# Design review: a nanobody against a Streptomyces LysM protein

The target is a LysM peptidoglycan-binding domain-containing protein from Streptomyces, possibly a single domain of it.

Target sequence: MTGHQADRPTDPQLARAPGSPSTRQLWVVVRGDSLQSIAARHSGRVADWRRIAELNGIDDPSGLRPGRTLLLPGPAEY

Starting nanobody: AVQLQASGGGFVQPGGSLRLSCAASGFTFENAAVGWFRQAPGKEREFVSYIILIDGRTYYEDSVKGRFTISRDNSKNTVYLQMNSLRAEDTATYYCAAQIIVTASDRDTVKEYWGQGTQVTVSS

Folding the sequences together gives this model.
Amino acid sequence: MTGHQADRPTDPQLARAPGSPSTRQLWVVVRGDSLQSIAARHSGRVADWRRIAELNGIDDPSGLRPGRTLLLPGPAEY
Amino acid sequence: AVQLQASGGGFVQPGGSLRLSCAASGFTFENAAVGWFRQAPGKEREFVSYIILIDGRTYYEDSVKGRFTISRDNSKNTVYLQMNSLRAEDTATYYCAAQIIVTASDRDTVKEYWGQGTQVTVSS
Repeated sequence: MTGHQADRPTDPQLARAPGSPSTRQLWVVVRGDSLQSIAARHSGRVADWRRIAELNGIDDPSGLRPGRTLLLPGPAEY
Repeated sequence: AVQLQASGGGFVQPGGSLRLSCAASGFTFENAAVGWFRQAPGKEREFVSYIILIDGRTYYEDSVKGRFTISRDNSKNTVYLQMNSLRAEDTATYYCAAQIIVTASDRDTVKEYWGQGTQVTVSS
């Protein structure tokens, strides 16, 4: 999967190749997390926070509460 | 079908201990987080702890850190919450919850599942 697929309108229900292991991971939000800090730790790039927000349908990043579980994009989805 | 069965609640004095169990079935452990929320009367349900089942990473709410320990026994499909040094503010209904990547029609979604609650009461 290439980086061009990462420009599609994002929905947690986006298809992946059949039979492939998912490269998407779960992340549990804890106090002090932001989408920016999660992106920095997960992909190494703070700017990827927007991709995480799109994948999870997050319109207001300030409403990110502890205990919420995020789906993190695989490398090919950036 | 996903099932989450919580047990182990009870009455305990402050400073005491309880161990909650959550028997989980109906999903593969790959890419699942299982853990605990709690809700006291008149309050919003709050996060307590999660464990990522494939790699054992743990997450805790700040007020329980150092007192509560989440663990898993994958051979029994069971997640445990060891609660030590219990305080009156820990009194709540505790719910086992799961956040699971579910593939339907080759799409990934995250589904949330809840078990029945188990009551923990800490009082003198």

The starting design lies across the target's strands. Framework Phe47 rests on target Val28, Pro66 and Gly67, the CDR2 tyrosines cover target Val28 and Val30, and framework Asp62 forms a salt bridge with target Arg31. CDR3 meets target Leu26, Thr69 and Leu71, then reaches toward the loop bearing target Arg16 and Arg24.

All structures and outcomes here are computer predictions, with binding judged by a model's score for the interface and never measured. Residues are numbered sequentially along each chain, without an antibody scheme. Each step is compared with the baseline, the best design up to that point.

## CDR3 and CDR1

Step 1 makes the edit Asp106Gly in CDR3, where the aspartate shares a backbone hydrogen bond with target Arg16 and leans on target Pro18. The variant scores level with the baseline and is not kept. Glycine holds no lasting contact, the pose shifts, and binder Asp108 loses its salt bridge to target Arg16. These loop contacts therefore seem to contribute little.

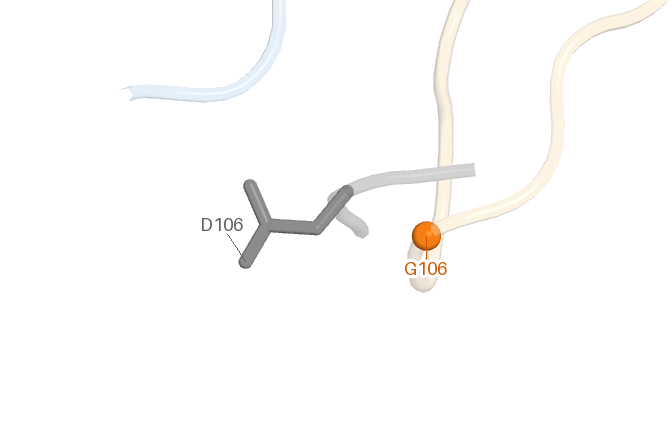
Asp106Gly, with the old binder laid onto the new pose; close-ups show old side chains in gray, new ones in orange and target residues in blue, though none is near enough here. Throughout, dashed lines are the polar contacts of just the one model drawn; only those that persist from model to model count as bonds in the text.

Step 2 tries Ala33Asn in CDR1, replacing a methyl group that only grazes target Leu26. The result is inferior by the score. The binder can no longer be placed with confidence, so any explanation is tentative, but a larger, polar amide may fit poorly beside the leucine.

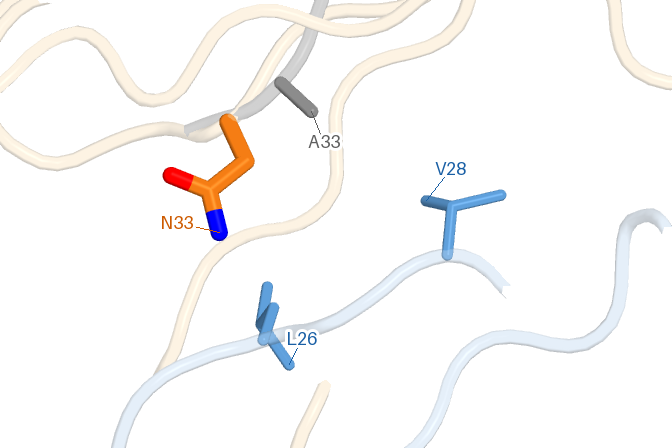
Ala33Asn beside target Leu26 and Val28.

Step 3 combines Ala33Tyr with Thr103Asp in CDR3. The alanine lies at the edge of target Leu26, and the threonine hydrogen-bonds to target Arg16. Together the edits score below the baseline, and no reliable pose emerges. Crowding by the tyrosine ring is plausible, although its effect cannot be separated from that of the new aspartate.

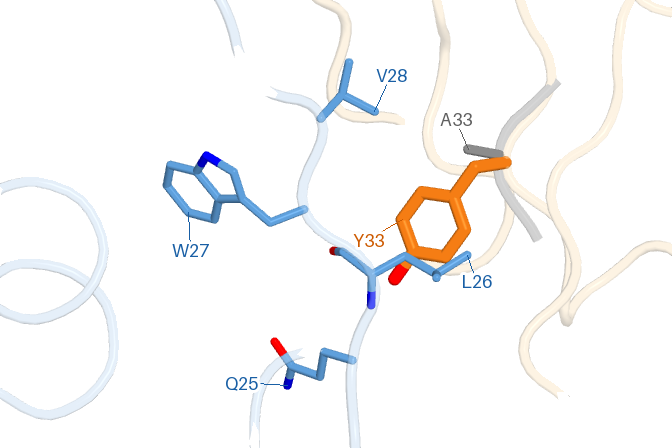
Ala33Tyr laid onto the earlier design's pose, with target Gln25, Leu26, Trp27 and Val28.

Step 4 introduces Gln99His in CDR3, where glutamine sits against target Thr69. The score hardly moves, and the starting design remains the baseline. Histidine preserves the contact and adds a hydrogen bond to the same threonine. A bond of this kind may bring little net benefit, since both partners must give up bonds to water.

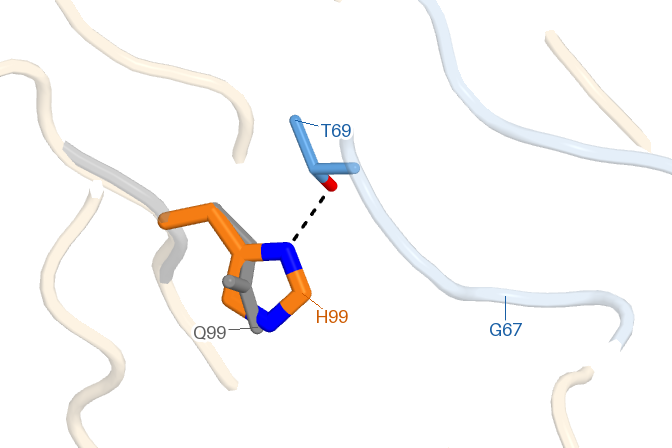
Gln99His with target Gly67 and Thr69, the old binder laid onto the new pose.

## CDR2 over target Val28

Step 5 makes the edit Tyr50Ile in CDR2, where the tyrosine rests on target Val28. This design is superior by the score and becomes the baseline. Isoleucine touches both Val28 and Gly67 of the target in a shifted pose. Binder Gln99 gains hydrogen bonds to target Thr69 and to the backbone at Gly67 and Thr69, while binder Asp106 loses its backbone bond to target Arg16. The smaller, branched side chain probably lets the nanobody settle more snugly on the strands.

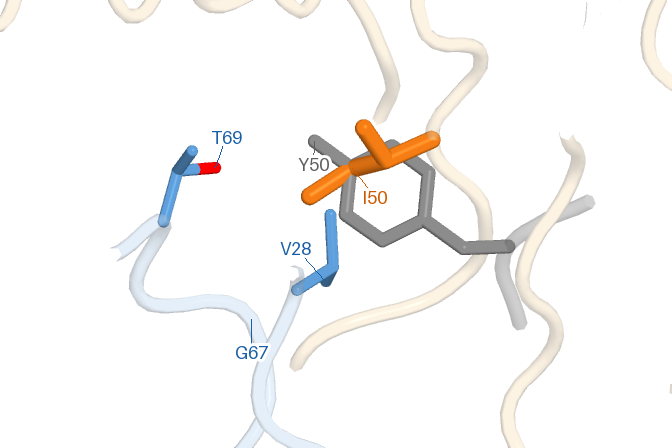
Tyr50Ile among target Val28, Gly67 and Thr69.

Step 6 tests Tyr59Arg, also in CDR2, at a ring that covers target Val28 and Val30. It scores far below the baseline. Arginine still reaches both valines, but the pose moves, bringing binder Ile52 onto target Val28 and taking binder Ile50 off target Gly67. A flexible, charged side chain is likely a poor substitute for a flat ring on this nonpolar patch.

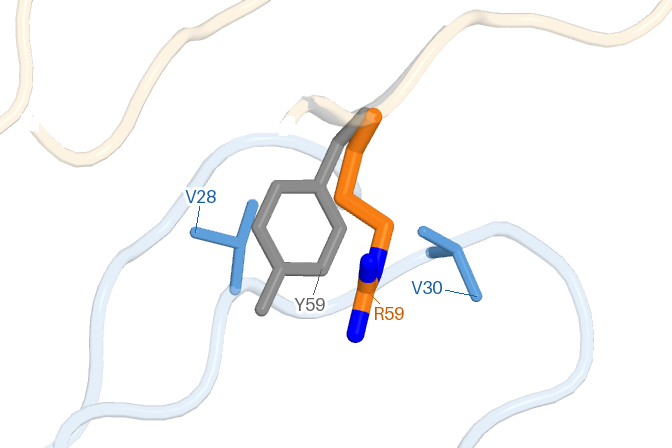
Tyr59Arg with target Val28 and Val30, the old binder laid onto the new pose.

## Target Leu71 and the neighboring loop

Step 7 pairs Gln99His with Val110Ile in CDR3. The glutamine has its hydrogen bonds to target Gly67 and Thr69, while the valine only brushes target Leu26, Thr69 and Leu71. The pair scores above the baseline, and both edits carry forward. His99 retains contact and a hydrogen bond with target Thr69 but gives up the backbone bonds, and Ile110 lies along target Thr69, Leu70 and Leu71. Fuller nonpolar contact is a likely reason. However, Gln99His was neutral alone only on the starting design, so neither edit can take sole credit here.

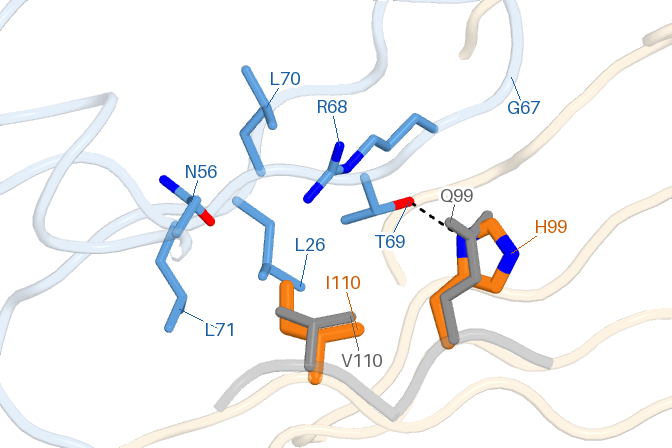
Gln99His and Val110Ile with target Leu26, Asn56 and the stretch from Gly67 to Leu71.

Step 8 applies Ile101Val to a CDR3 residue that presses against target Leu26 and Leu71. By the score the variant is superior, and it becomes the baseline. Valine only skims the two leucines, so the contacts alone do not explain the gain. Removing a carbon may relieve crowding near binder Ile110, which also meets target Leu71.

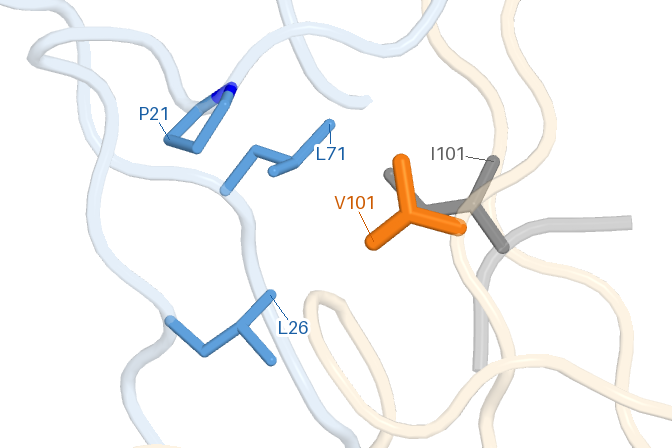
Ile101Val near target Pro21, Leu26 and Leu71.

Step 9 tries Asp106Tyr in CDR3, where the aspartate now has just a glancing contact with target Arg16. The score is essentially unchanged, and the baseline stands. Tyrosine restores the backbone hydrogen bond to target Arg16 and the contact with Pro18, and binder Asp108 regains its salt bridge to that arginine. Recovering these contacts appears to matter as little as losing them in step 1.

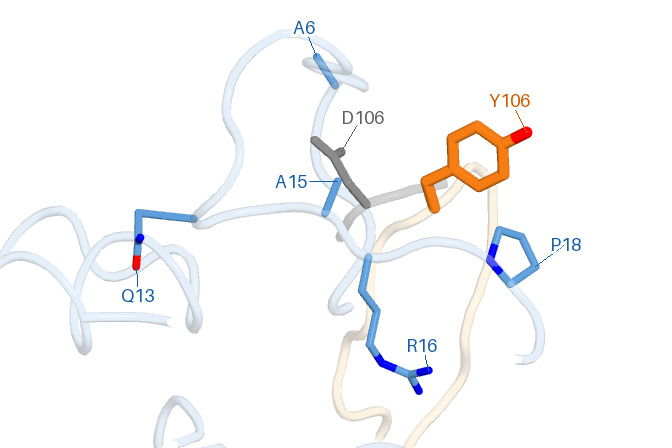
Asp106Tyr with target Ala15, Arg16, Pro18 and nearby residues.

Step 10 joins Asn31Pro in CDR1 with Arg107Asp in CDR3. The asparagine lightly touches target Leu26, and the arginine has no consistent partner. This combination is inferior by the score. Asp107 forms a salt bridge with target Arg24, Pro31 holds no stable contact, and binder Ile52 meets target Val28 as the pose shifts. Proline may constrain CDR1, or the charge reversal may disturb CDR3; the step cannot tell these apart.

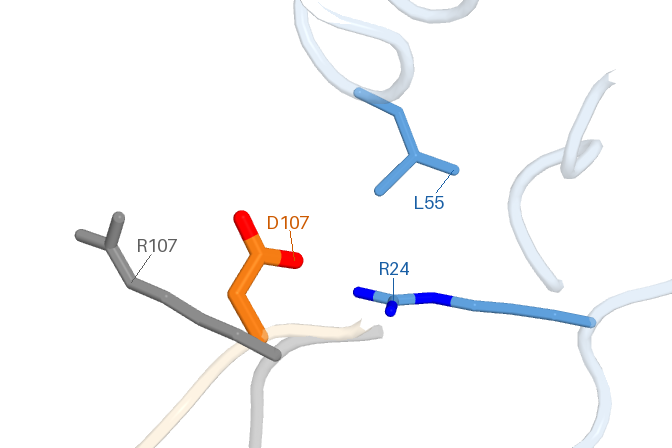
Arg107Asp with target Arg24 and Leu55, the old binder laid onto the new pose.

Step 11 makes the edit Ile110Thr at the CDR3 side chain spanning target Thr69, Leu70 and Leu71. The design scores far below the baseline. Threonine makes only faint contact with target Leu26 and Thr69. Binder Val101 moves against target Leu26 and binder Asp108 gains contacts with target Arg16 and Arg24, without making up the loss. This stretch of strand appears to favor a larger, fully nonpolar partner.

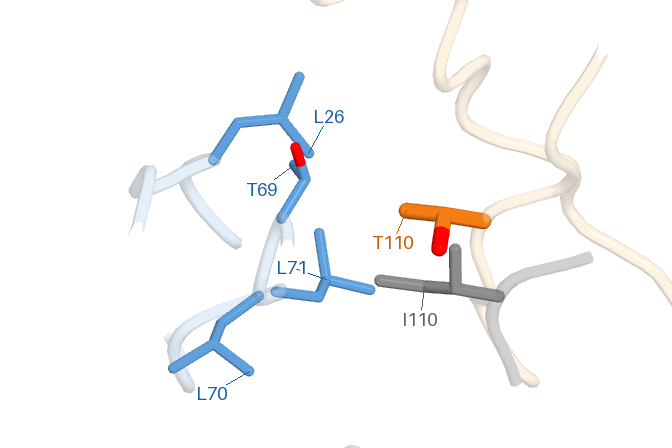
Ile110Thr with target Leu26, Thr69, Leu70 and Leu71.

## CDR1 and CDR2 along the target's strands

Step 12 puts Tyr59Asp into CDR2, replacing the ring over target Val28 and Val30. The variant is far inferior by the score and yields no dependable pose. Aspartate is short and costly to bury against valines. Since both charges fare badly here, the loss of a broad, largely nonpolar surface is a likelier cause than the sign of the charge.

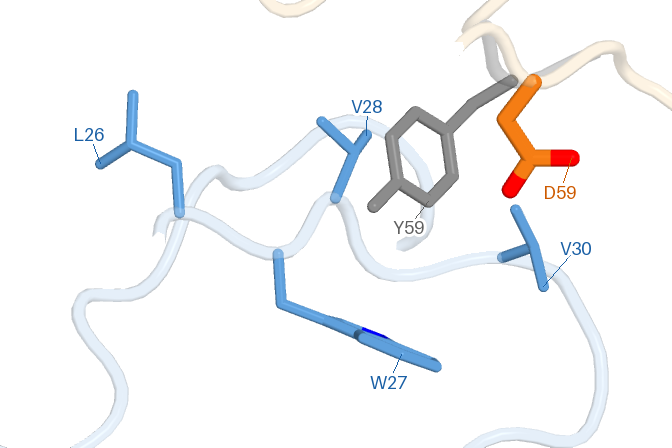
Tyr59Asp laid onto the earlier design's pose, with target Leu26, Trp27, Val28 and Val30.

Step 13 tests Glu30Leu at a CDR1 position with no persistent target contact. It scores on a par with the baseline and is not adopted. Leucine finds no partner either, although the pose shifts to put binder Ile52 against target Val28 and binder Val101 against target Leu26. The position probably lies outside the working interface.

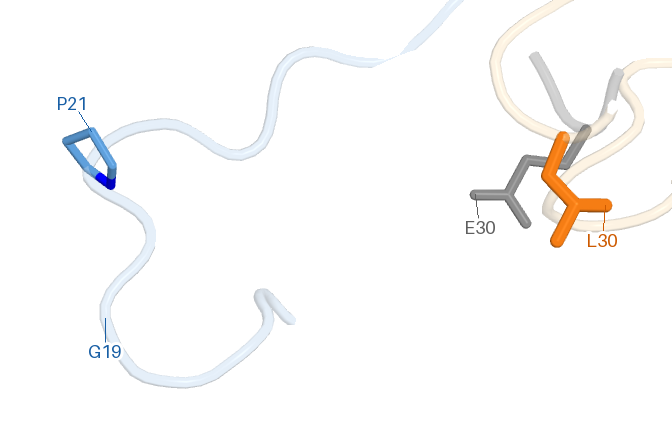
Glu30Leu with target Gly19 and Pro21.

Step 14 introduces Ala33Leu in CDR1, where alanine now just reaches target Leu26 and Thr69. The score falls far below the baseline. Leucine makes fuller contact with both residues, and binder Val101 also meets Leu26, but the pose moves and framework Phe37 leaves target Gly67. The added bulk may act as a wedge, making local contacts at the expense of the overall fit.

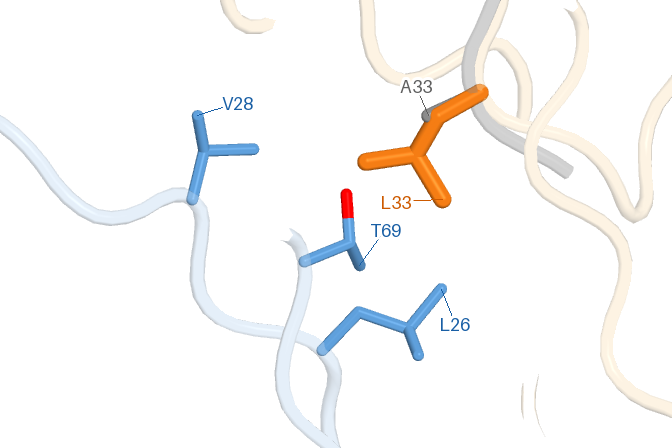
Ala33Leu with target Leu26, Val28 and Thr69, the old binder laid onto the new pose.

Step 15 applies Ile50Tyr, returning the starting residue to a CDR2 site where isoleucine contacts target Val28 and Gly67. By the score this is far inferior. Tyrosine keeps Val28 but loses Gly67. Binder Asn31 and Val101 gain contact with target Leu26, and binder Asp108 pairs with target Arg16, yet these do not compensate. The result agrees with step 5 and suggests that the compact side chain still fits better after the CDR3 edits.

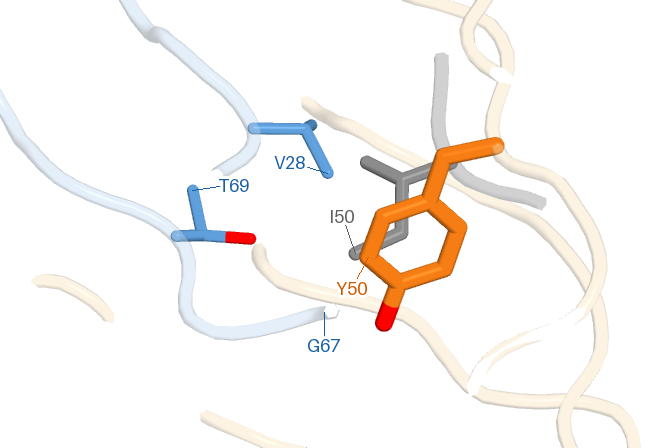
Ile50Tyr among target Val28, Gly67 and Thr69.

## The rim of the interface and CDR1

Step 16 tries Asp55Gly at a CDR2 residue that has no regular partner on the target. The two designs score about alike, so aspartate stays. Glycine also remains unengaged. In a shifted pose, binder Ile52 and Val101 meet target Val28 and Leu26 respectively, while binder Arg57 loses its hydrogen bond to the Leu26 backbone. These changes may offset one another.

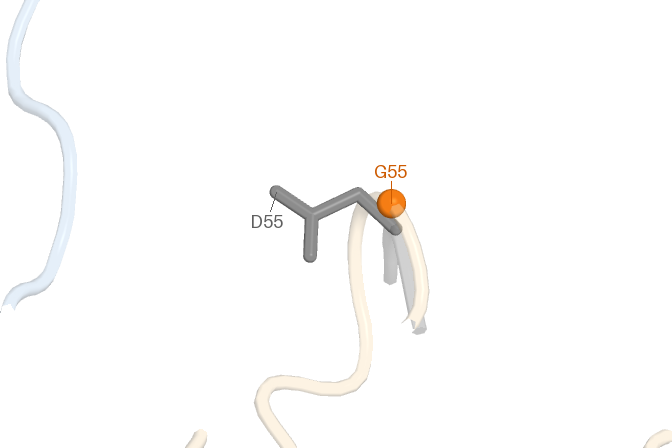
Asp55Gly, with no target residue close enough to be drawn.

Step 17 makes the edit Thr103Asn in CDR3, where the threonine no longer holds its original bond to target Arg16 or any other steady contact. The score stays about the same, as does the contact pattern, and the edit is dropped. Asparagine likewise stays free of the target, which probably explains why this polar exchange matters so little.

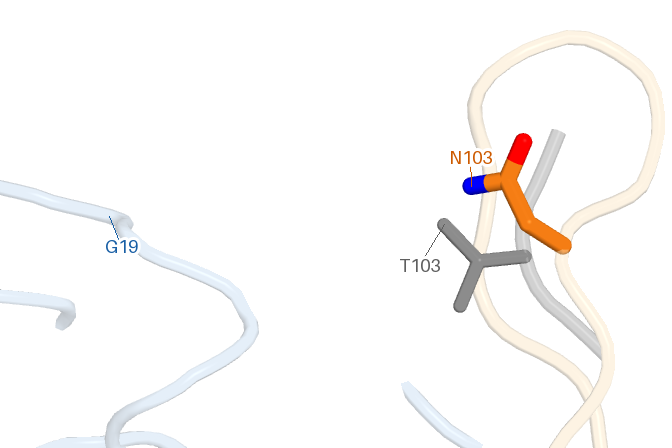
Thr103Asn with target Gly19.

Step 18 tests Glu30Asp, shortening a CDR1 side chain that does not engage the target. It roughly ties with the baseline and is not carried forward. The pose shifts, but aspartate gains no contact. Taken with the leucine variant, this suggests that neither charge nor length counts for much at binder position 30.

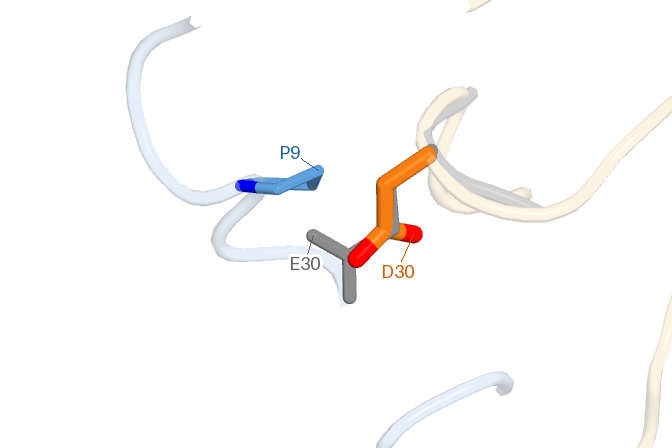
Glu30Asp with target Pro9, the old binder laid onto the new pose.

Step 19 introduces Ala33His at the CDR1 methyl group that grazes target Leu26 and Thr69. The variant scores far below the baseline, and its placement on the target is uncertain. Polar, aliphatic and aromatic replacements all fare worse than alanine, so limited room is the simplest inference.

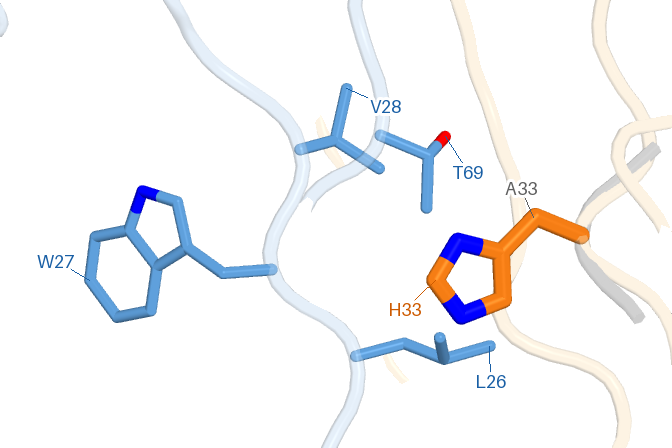
Ala33His laid onto the earlier design's pose, with target Leu26, Trp27, Val28 and Thr69.

## The interface as a whole

The best design is the baseline set in step 8, carrying Tyr50Ile, Gln99His, Ile101Val and Val110Ile. It scores far above the starting design, and its interface is predicted with moderate confidence.

Final nanobody: AVQLQASGGGFVQPGGSLRLSCAASGFTFENAAVGWFRQAPGKEREFVSIIILIDGRTYYEDSVKGRFTISRDNSKNTVYLQMNSLRAEDTATYYCAAHIVVTASDRDTIKEYWGQGTQVTVSS

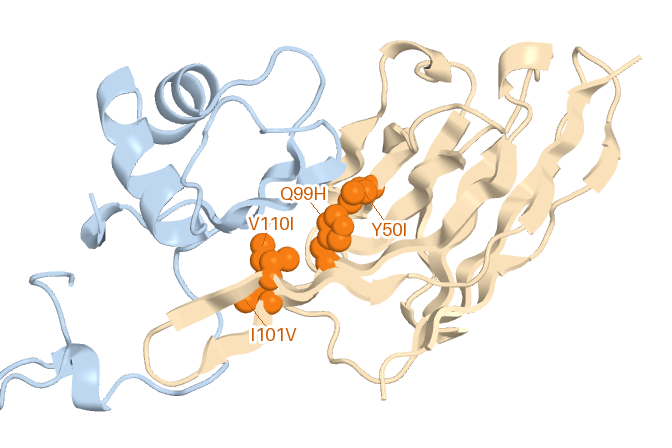
The final complex, with the target in pale blue, the binder in pale orange and side chains that differ from the start as orange spheres.

The predictions favor a close, largely nonpolar fit against the target's strands. On the binder, that means a compact branched Ile50 against target Val28 and Gly67, an aromatic Tyr59 over target Val28 and Val30, and a hydrophobic Ile110 along target Thr69 to Leu71. Near target Leu26, smaller binder residues are preferred: alanine at 33, and valine over isoleucine at 101. Binder position 99 suits a hydrogen-bonding partner for target Thr69, with no demonstrated advantage of histidine over glutamine.

Other binder residues support the modelled interface, though their importance is untested. Phe37 and Phe47 cover the area around target Gly67, Ile52 and Arg57 engage target Leu26, and Glu61 and Asp108 form salt bridges with target Arg31 and Arg24 respectively. Binder positions 30, 55, 103 and 106 tolerate the single edits tried, and extra contacts with the target's Arg16 loop bring no evident gain in predicted binding.

The predictions argue against enlarging binder residue 33, restoring tyrosine at 50, placing a charge at 59, or putting a small polar side chain at 110. They favor preserving the fit on the strands over adding salt bridges at the rim.